How does a binder grip a surface that offers mostly small handles? The target, a putative Se/S carrier protein-like domain from Sporomusaceae, presents helices lined with alanines, glutamines and a few greasy residues, L23 and V61 among them. One acid, E26, stands out, and the loop G28-V29-A30 offers exposed backbone. A binder must fit close to small side chains while satisfying the polar groups between them. The binder here is a nanobody, and each trial changes one or two of its residues in the best design so far, the parent. Nothing was tested in the laboratory: all structures and binding effects are model predictions.

Target sequence: MSEAKDRLISFASVHHAIKAEKLLTEAGVAVTALPTPREISISCGQCLLLAAKDQQQALAVLAQADVLWSKLYSRDQQQRVYELLSEYGRNL

Starting nanobody: EVQLVESGGGLVQPGGSLRLSCAASGGTFSSKYWGWFRQAPGKEREFVAAINLRYGLRAYADSVKGRFTISADNSKNTAYLQMNSLKPEDTAVYYCAKARRGGKKDWGQGTLVTVSS

Backbone model:
């Protein structure tokens, strides 16, 4: 089912990723910190993994707290396929 | 385990207002984080608003920003959702949530809000 896919959020710095993990955990969002996934070759040091159902809350919390994330991916756990859903900043 | 009871739902005309309340009781409160979510028939539960009382931070879904206001009174173990300028698309069962350890939430049973002419 489409909700079985999860979400991966990348960050420009480890400091933003650590702050994000703390704030989202405090908000009752289950997150898992991951090093750079080999499948998408993210050069950043750390990403956060969360369920698709938590995406809307997570992005709202990060925006209100001025936490700088970079890219948001949909991840298919079984096929290890990543799809870029959005980038921070809306422009480009 | 915290018990959460929502109240204040009902039938209201478009453009109207409602104020929802969520009372927490029992258990030990480990977080100052409250959330409101909603679920329309046949749809998945979606985020509406959250407040982090530790930092005084409020977050809203884009669909309600500017119309809904979350607040909470930790001394009364109660959170509130002020809903203004209601639209038919706001019709849903509204759920209160309170964060707990491990990235988990305790949930209320919900209160129905119907916005209709």
């Amino acid at each position: 089912m489409s909700e079985a896919k999860d979400r991966l959020i990348s960050f420009a710095s480890v400091h933003h990723a650590i702050k994000a993990e703390k704030l989202l955990t405090e908000a009752g969002v289950a997150v898992t910190a991951l090093p750079t996934p080999r499948e998408i070759s993210i050069s950043c040091g750390q990403c956060l993994l969360l369920a698709a159902k938590d995406q809307q809350q997570a992005l709202a919390v990060l925006a209100q707290a001025d936490v700088l994330w970079s890219k948001l991916y949909s991840r298919d756990q079984q096929q290890r396929v990543y799809e870029l859903l959005s980038e921070y900043g809306r422009n480009l | 385990e915290v018990q959460l009871v929502e109240s204040g739902g009902g039938l209201v005309q478009p453009g109207g207002s409602l104020r929802l309340s969520c009372a927490a009781s029992g258990g030990t409160f480990s977080s100052k984080y409250w959330g409101w979510f909603r679920q329309a028939p046949g749809k998945e539960r979606e985020f509406v608003a959250a407040i982090n009382l530790r930092y005084g931070l409020r977050a809203y879904a884009d669909s309600v920003k500017g119309r809904f206001t979350i607040s909470a009174d930790n001394s009364k173990n109660t959170a509130y959702l002020q809903m203004n300028s209601l639209k038919p698309e706001d019709t849903a069962v509204y759920y209160c949530a309170k964060a707990r350890r491990g990235g988990k939430k305790d949930w209320g049973q919900g209160t129905l809000v119907t916005v209709s002419s």

Both chains are numbered sequentially. In the starting model, the nanobody's Y33 (CDR1) rests against target E26 and A27, R54 (CDR2) forms a salt bridge with E26, and L57 and A59 (CDR2) cover Q64 and A60. Framework F47 lies over Q56, Q57 and A60, and its backbone hydrogen-bonds to Q56. In CDR3, A99 touches A27, G103 pairs backbone to backbone with A30, and K105 reaches G28 and Q57.

### Trial 1: Y33I + A59L

Can CDR1 trade an aromatic ring for a branched aliphatic chain while CDR2 gains bulk? The pair is predicted to impair binding severely, and the parent stays. Y33 had covered E26 and A27, and A59 had sat against A60; neither replacement gets a dependable placement. Leucine's extra size beside A60 may be a problem, but the two mutations cannot be separated.

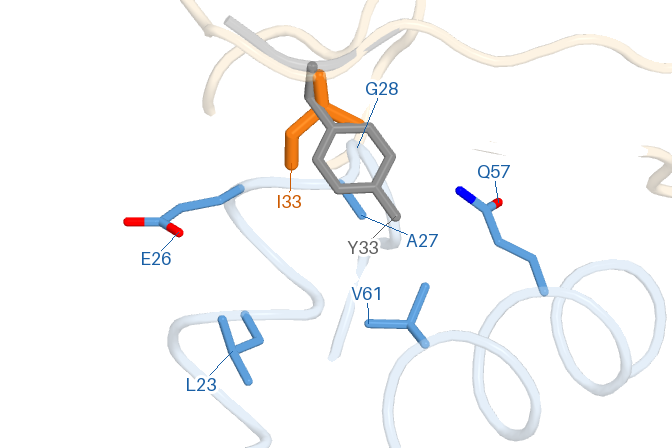
Y33I laid onto the earlier design's pose, near target E26, A27 and Q57, with the old side chain gray, the new one orange and the target's residues blue. The close-ups each come from a single predicted structure, whose polar contacts are dashed; the discussion ignores those that don't recur across predictions.

### Trial 2: L57H + A99Y

What if CDR2 swaps a greasy side chain for a polar ring, and CDR3 swaps its small alanine for a large aromatic? The calculation strongly disfavors this, so the parent is kept. L57 had lain against Q64 and A99 against A27, and the model places neither new side chain reliably. Tyrosine is far larger than alanine, so crowding near A27 is a plausible but unproven cause.

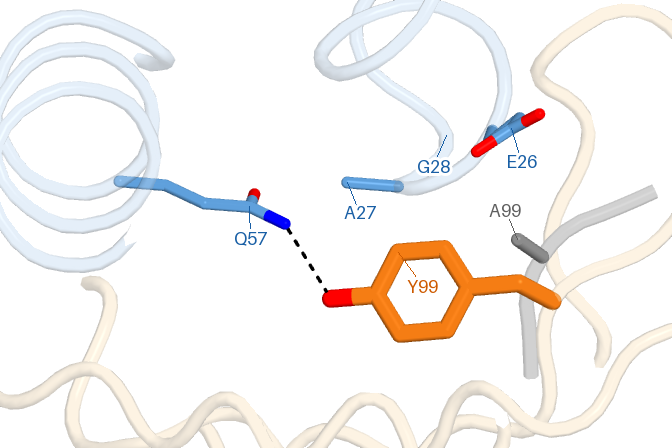
A99Y near target E26, A27, G28 and Q57.

### Trial 3: R54Y + A99V

Does CDR2 need its positive charge, and can CDR3 take a slightly larger residue? Together, these mutations are predicted to impair binding badly; the parent remains. R54 had made a salt bridge with E26, which an uncharged tyrosine cannot replace. That loss may matter, though A99V also alters the contact with A27, and the variant's own contacts are too uncertain to read.

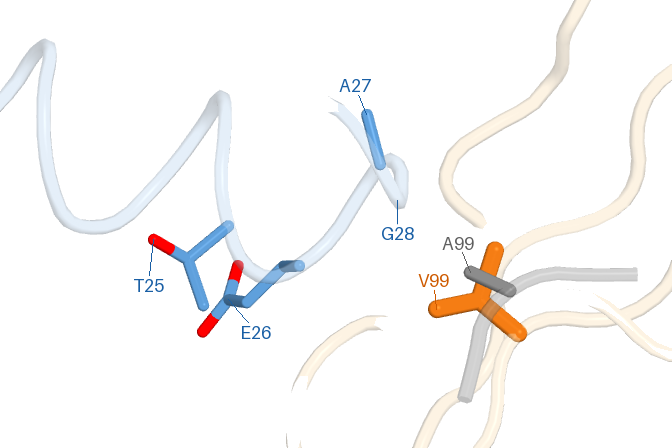
A99V near target T25, E26, A27 and G28.

### Trial 4: Y33H + A99L

Would a smaller, more polar ring in CDR1 work alongside a bulkier CDR3 residue? This pair, too, is strongly disfavored by the calculation, and the parent carries on. Y33 and A99 both met A27 in the parent, so the two mutations alter neighboring contacts. Leucine's added bulk may crowd that small residue, but no trustworthy pose shows it.

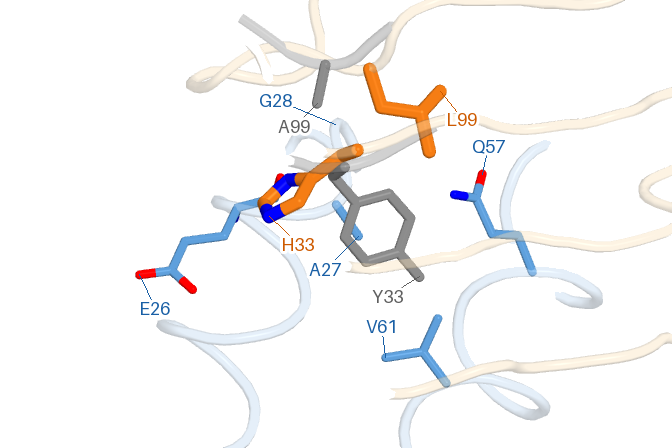
Y33H and A99L near target E26, A27, G28, Q57 and V61.

### Trial 5: Y33R + L57Y

With E26 close by, could an arginine in CDR1 find a partner while CDR2 takes on an aromatic ring? Binding is predicted to suffer heavily, leaving the parent in place. Y33's cover over E26 and A27 and L57's contact with Q64 are both altered, with no reliable new arrangement. Opposite charge near E26 is evidently not enough in this pair; the contacts don't say why.

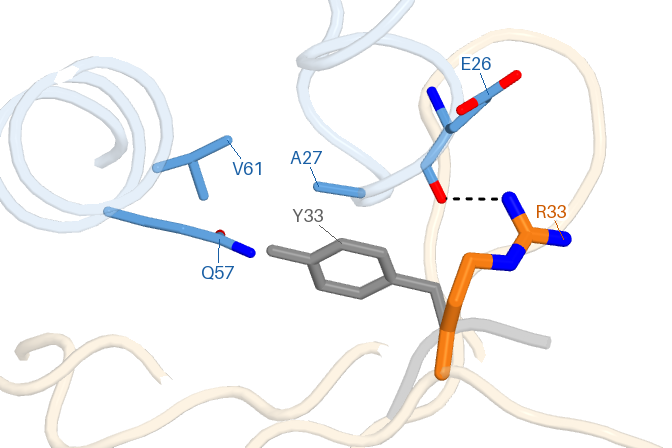
Y33R near target E26, A27, Q57 and V61.

### Trial 6: Y55R + G103L

What if the charge goes to CDR2 position 55 instead, while CDR3's glycine gains a side chain? This combination is predicted to impair binding, plainly but less drastically, and is not carried forward. Y55 had only grazed L23 and E26, whereas G103 had paired with A30 through its backbone. Leucine's bulk may disturb that close approach, but the new pose is unreliable and the pair leaves Y55R's own effect open.

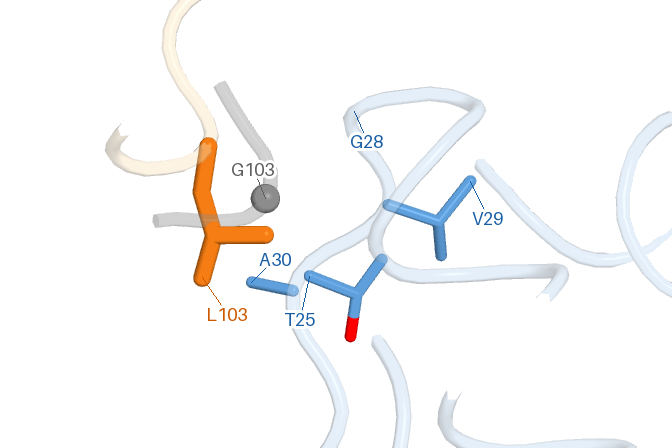
G103L near target T25, G28, V29 and A30.

### Trial 7: S31T + Y33F

Within CDR1, what follows from adding a methyl group at 31 and removing the hydroxyl at 33? The calculation favors this pair, and both mutations enter the parent. T31 keeps the same slight contact with E26 that S31 had. F33 still covers A27 but no longer rests on E26. A purely greasy ring may suit A27 well, though the gain belongs to the pair.

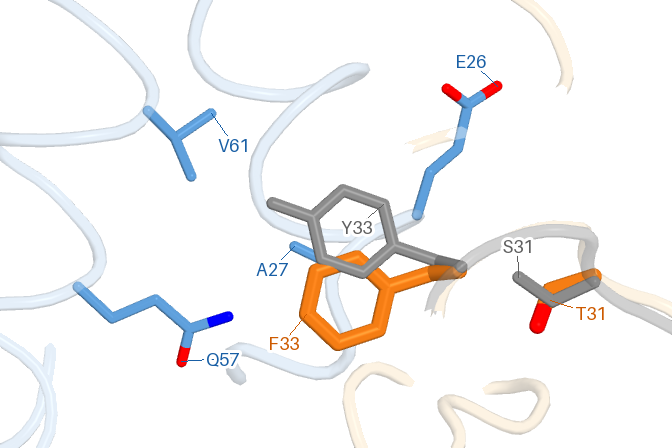
S31T and Y33F near target E26, A27, Q57 and V61.

### Trial 8: F33Y + N52H

Can the hydroxyl return at 33 if CDR2 also gains a histidine? The pair is predicted to impair binding, so F33 and N52 stay. Yet the contacts look richer: Y33 meets E26 and A27 and hydrogen-bonds to Q57, while H52 turns N52's faint touch on L23 and E26 into packing and a hydrogen bond with E26. Against that, F47's backbone loses its hydrogen bond to Q56, which may be part of the cost.

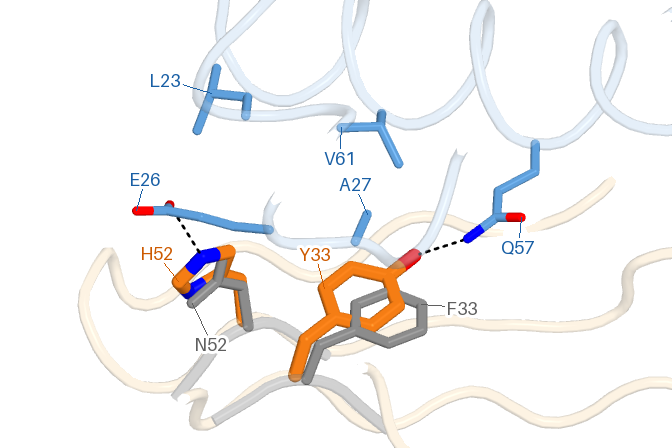
F33Y and N52H near target L23, E26, A27, Q57 and V61.

### Trial 9: G103V

How much side chain can CDR3 carry at 103, with nothing else changed? Valine alone is predicted to impair binding severely, and the parent keeps its glycine. G103 pairs backbone to backbone with A30, and V103 has no dependable placement. Valine's bulk probably interferes with the close contact that glycine allows.

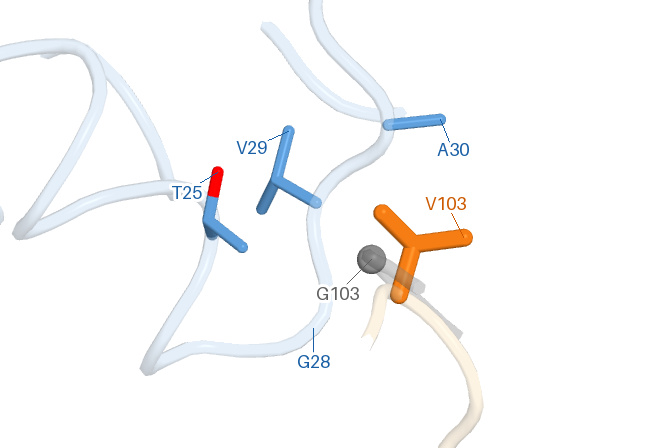
G103V near target T25, G28, V29 and A30.

### Trial 10: F33V + K104F

Could the aromatic ring move from CDR1 to CDR3? The calculation strongly disfavors the exchange, and the parent is unchanged. F33 had covered A27, while K104 had made only passing contact with G28. Valine is smaller than phenylalanine and may cover A27 less well, but K104F also swaps a charge for a large ring, and no reliable pose separates the two.

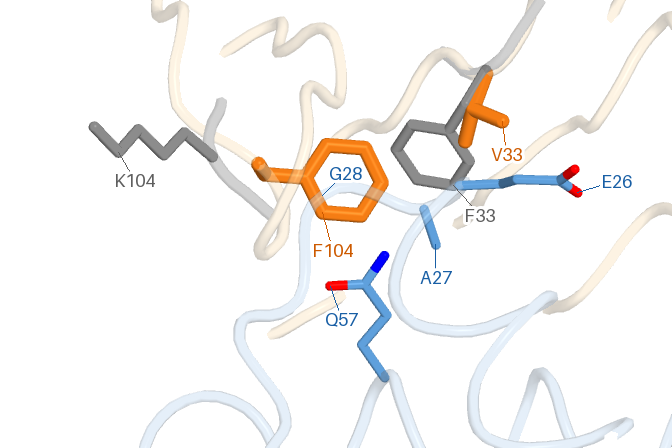
F33V and K104F laid onto the earlier design's pose, near target E26, A27, G28 and Q57.

### Trial 11: F33I

Does position 33 need a ring at all? Changed alone, it is predicted to leave binding about where it was, and the parent keeps F33. The contact shifts from A27 to E26. Isoleucine remains greasy and fairly large, which may be enough to hold the balance in this parent.

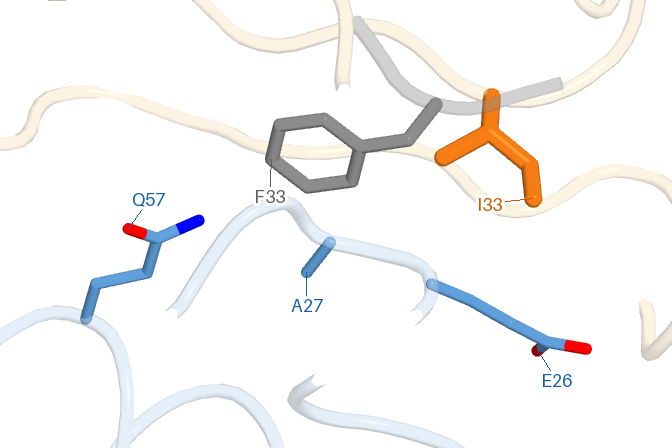
F33I near target E26, A27 and Q57.

### Trial 12: L57S + G103A

What if CDR2 loses a greasy side chain while CDR3 gains only a methyl group? Predicted binding barely moves, so neither mutation is adopted. L57's packing against A65 gives way to a slight touch on Q64. A103 rests on T25 and A30 in place of the backbone pairing with A30. Alanine's small size may explain why this change at 103 is tolerated, though one mutation could be masking the other.

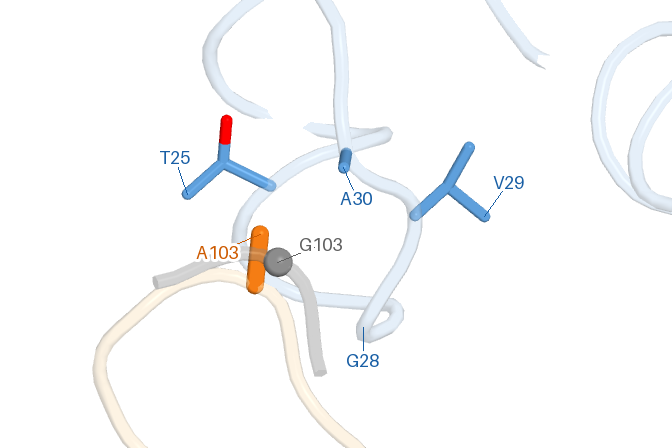
G103A near target T25, G28, V29 and A30.

### Trial 13: Y55R

What does arginine at CDR2 position 55 do by itself? It is predicted to improve binding, and R55 joins the parent. Y55 had touched L23 and E26 and hydrogen-bonded to K22; R55 gives up K22, stays against L23 and E26, and adds a salt bridge with E26. Pairing opposite charges is a likely reason. F33 also regains contact with E26, and N52 now hydrogen-bonds to it.

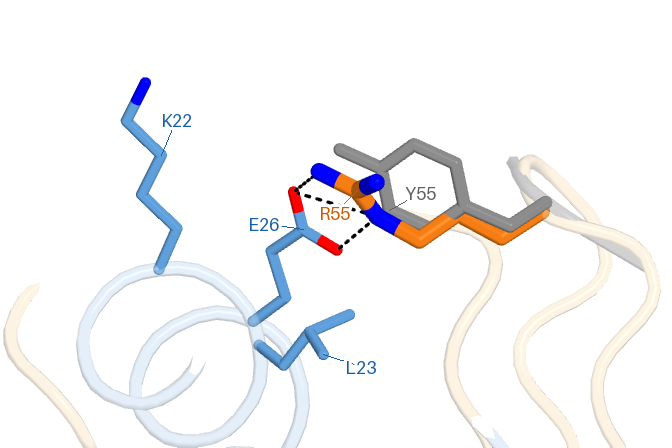
Y55R near target K22, L23 and E26.

### Trial 14: R58L + G103N

Can CDR3 use a polar side chain at 103 while CDR2 sheds a charge at 58? The pair is predicted to impair binding severely; the parent stands. L58 only brushes Q64, just as R58 did. N103 packs on T25, V29 and A30 but loses the backbone pairing with A30, and a new hydrogen bond from K105 to A27's backbone does not compensate. Asparagine's size may again be too much beside A30.

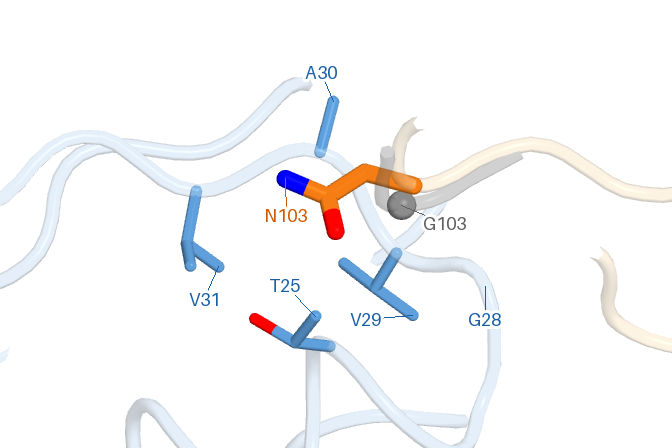
G103N near target T25, G28, V29, A30 and V31.

### Trial 15: R58H + A99N

Would a polar residue suit CDR3 position 99, with histidine at 58? This is strongly disfavored by the calculation, and the parent is retained. R58 had brushed Q64 and A99 had packed against A27; the replacements have no trustworthy placement. Asparagine, like every other residue tried at 99, is larger than alanine, which may matter, but R58H clouds the reading.

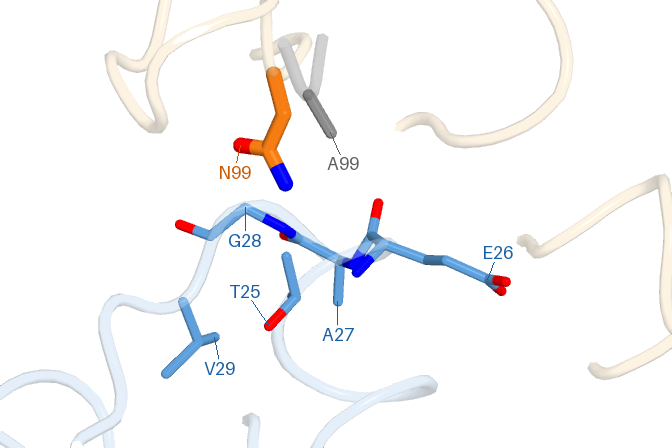
A99N laid onto the earlier design's pose, near target T25, E26, A27, G28 and V29.

### Trial 16: G103F

Might a large aromatic ring at 103 earn its space by covering the loop? On its own, it is predicted to impair binding severely, and G103 remains. F103 does pack on T25 and A30, and K105 gains a hydrogen bond to A27's backbone, but the backbone pairing with A30 is gone. The ring's size is the likely difficulty.

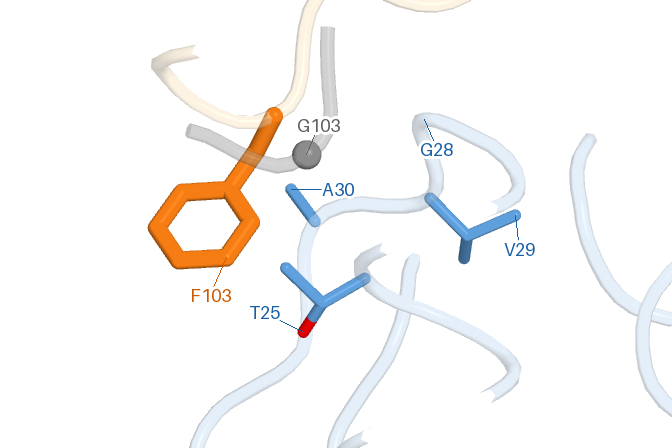
G103F near target T25, G28, V29 and A30.

### Trial 17: F33Y + N52I

Suppose the hydroxyl returns at 33, this time with a greasy residue at CDR2 position 52? The calculation favors this pair, and both mutations are carried forward. Y33 keeps A27, leaves E26, and gains packing and a hydrogen bond with Q57. I52 gives up N52's hydrogen bond to E26 for light contact with L23 and E26. K105 switches its hydrogen bond from Q57 to A27's backbone, and L57 now reaches Q64. Tyrosine's added polarity may suit Q57, but the credit is shared.

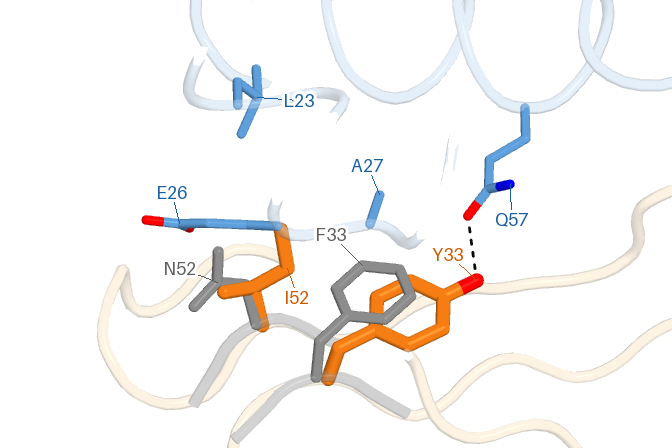
F33Y and N52I near target L23, E26, A27 and Q57.

### Trial 18: L57F

Can a larger greasy side chain at CDR2 position 57 cover more of the helix? It does, yet it is predicted to impair binding severely, so L57 stays. F57 keeps Q64 and A65, adds V61, and K105 regains its hydrogen bond to Q57. The listed contacts don't explain the loss; the ring's greater bulk may carry a cost they don't show.

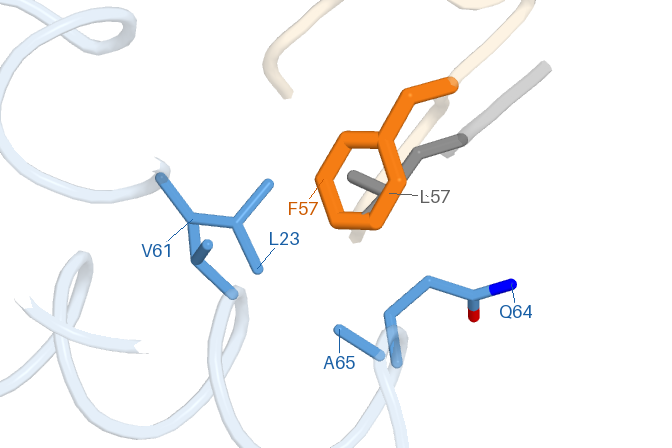
L57F near target L23, V61, Q64 and A65.

### The design that emerges

The best design is the parent left by trial 17. It carries S31T, N52I and Y55R, with tyrosine back at 33, and is predicted to bind far better than the start.

Final nanobody: EVQLVESGGGLVQPGGSLRLSCAASGGTFSTKYWGWFRQAPGKEREFVAAIILRRGLRAYADSVKGRFTISADNSKNTAYLQMNSLKPEDTAVYYCAKARRGGKKDWGQGTLVTVSS

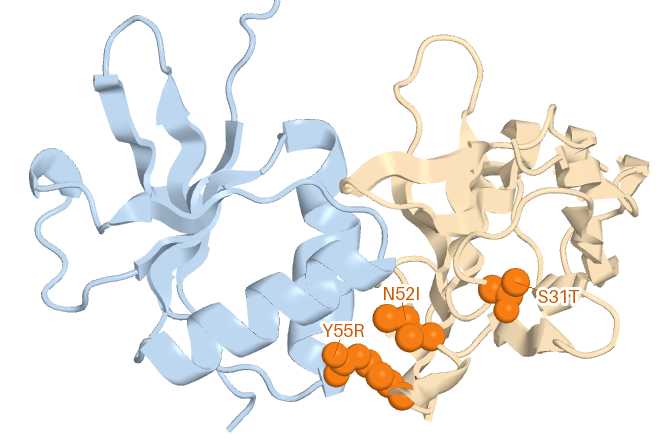
The whole final complex, with the target pale blue, the binder pale orange and the side chains that differ from the start as orange spheres.

### What this target wants from a binder

The predictions favor a positive charge at binder position 55, where R55 bridges target E26; this is the clearest gain, because it was tested alone. They also favor almost no side chain at 103. Alanine was tolerated there alongside L57S, while valine and phenylalanine failed alone, and leucine and asparagine failed in pairs.

Position 33 wants a sizeable side chain over A27 and E26. Tyrosine and phenylalanine both appear in favored designs, and isoleucine held level once, so its partners matter. At 52, isoleucine did well and histidine poorly, each alongside F33Y.

Leucine is the safest choice at 57: phenylalanine failed alone, while serine held level only in a pair. Alanine at 99 is best left small, since every larger replacement failed, though always with a second mutation. F47 and K105 were never mutated; they supply contacts to Q56, Q57, A60 and the loop backbone that are worth preserving.

Above all, avoid bulk where the chains run close, and don't assume that more contacts mean stronger predicted binding: trials 8 and 18 both gained contacts and lost ground.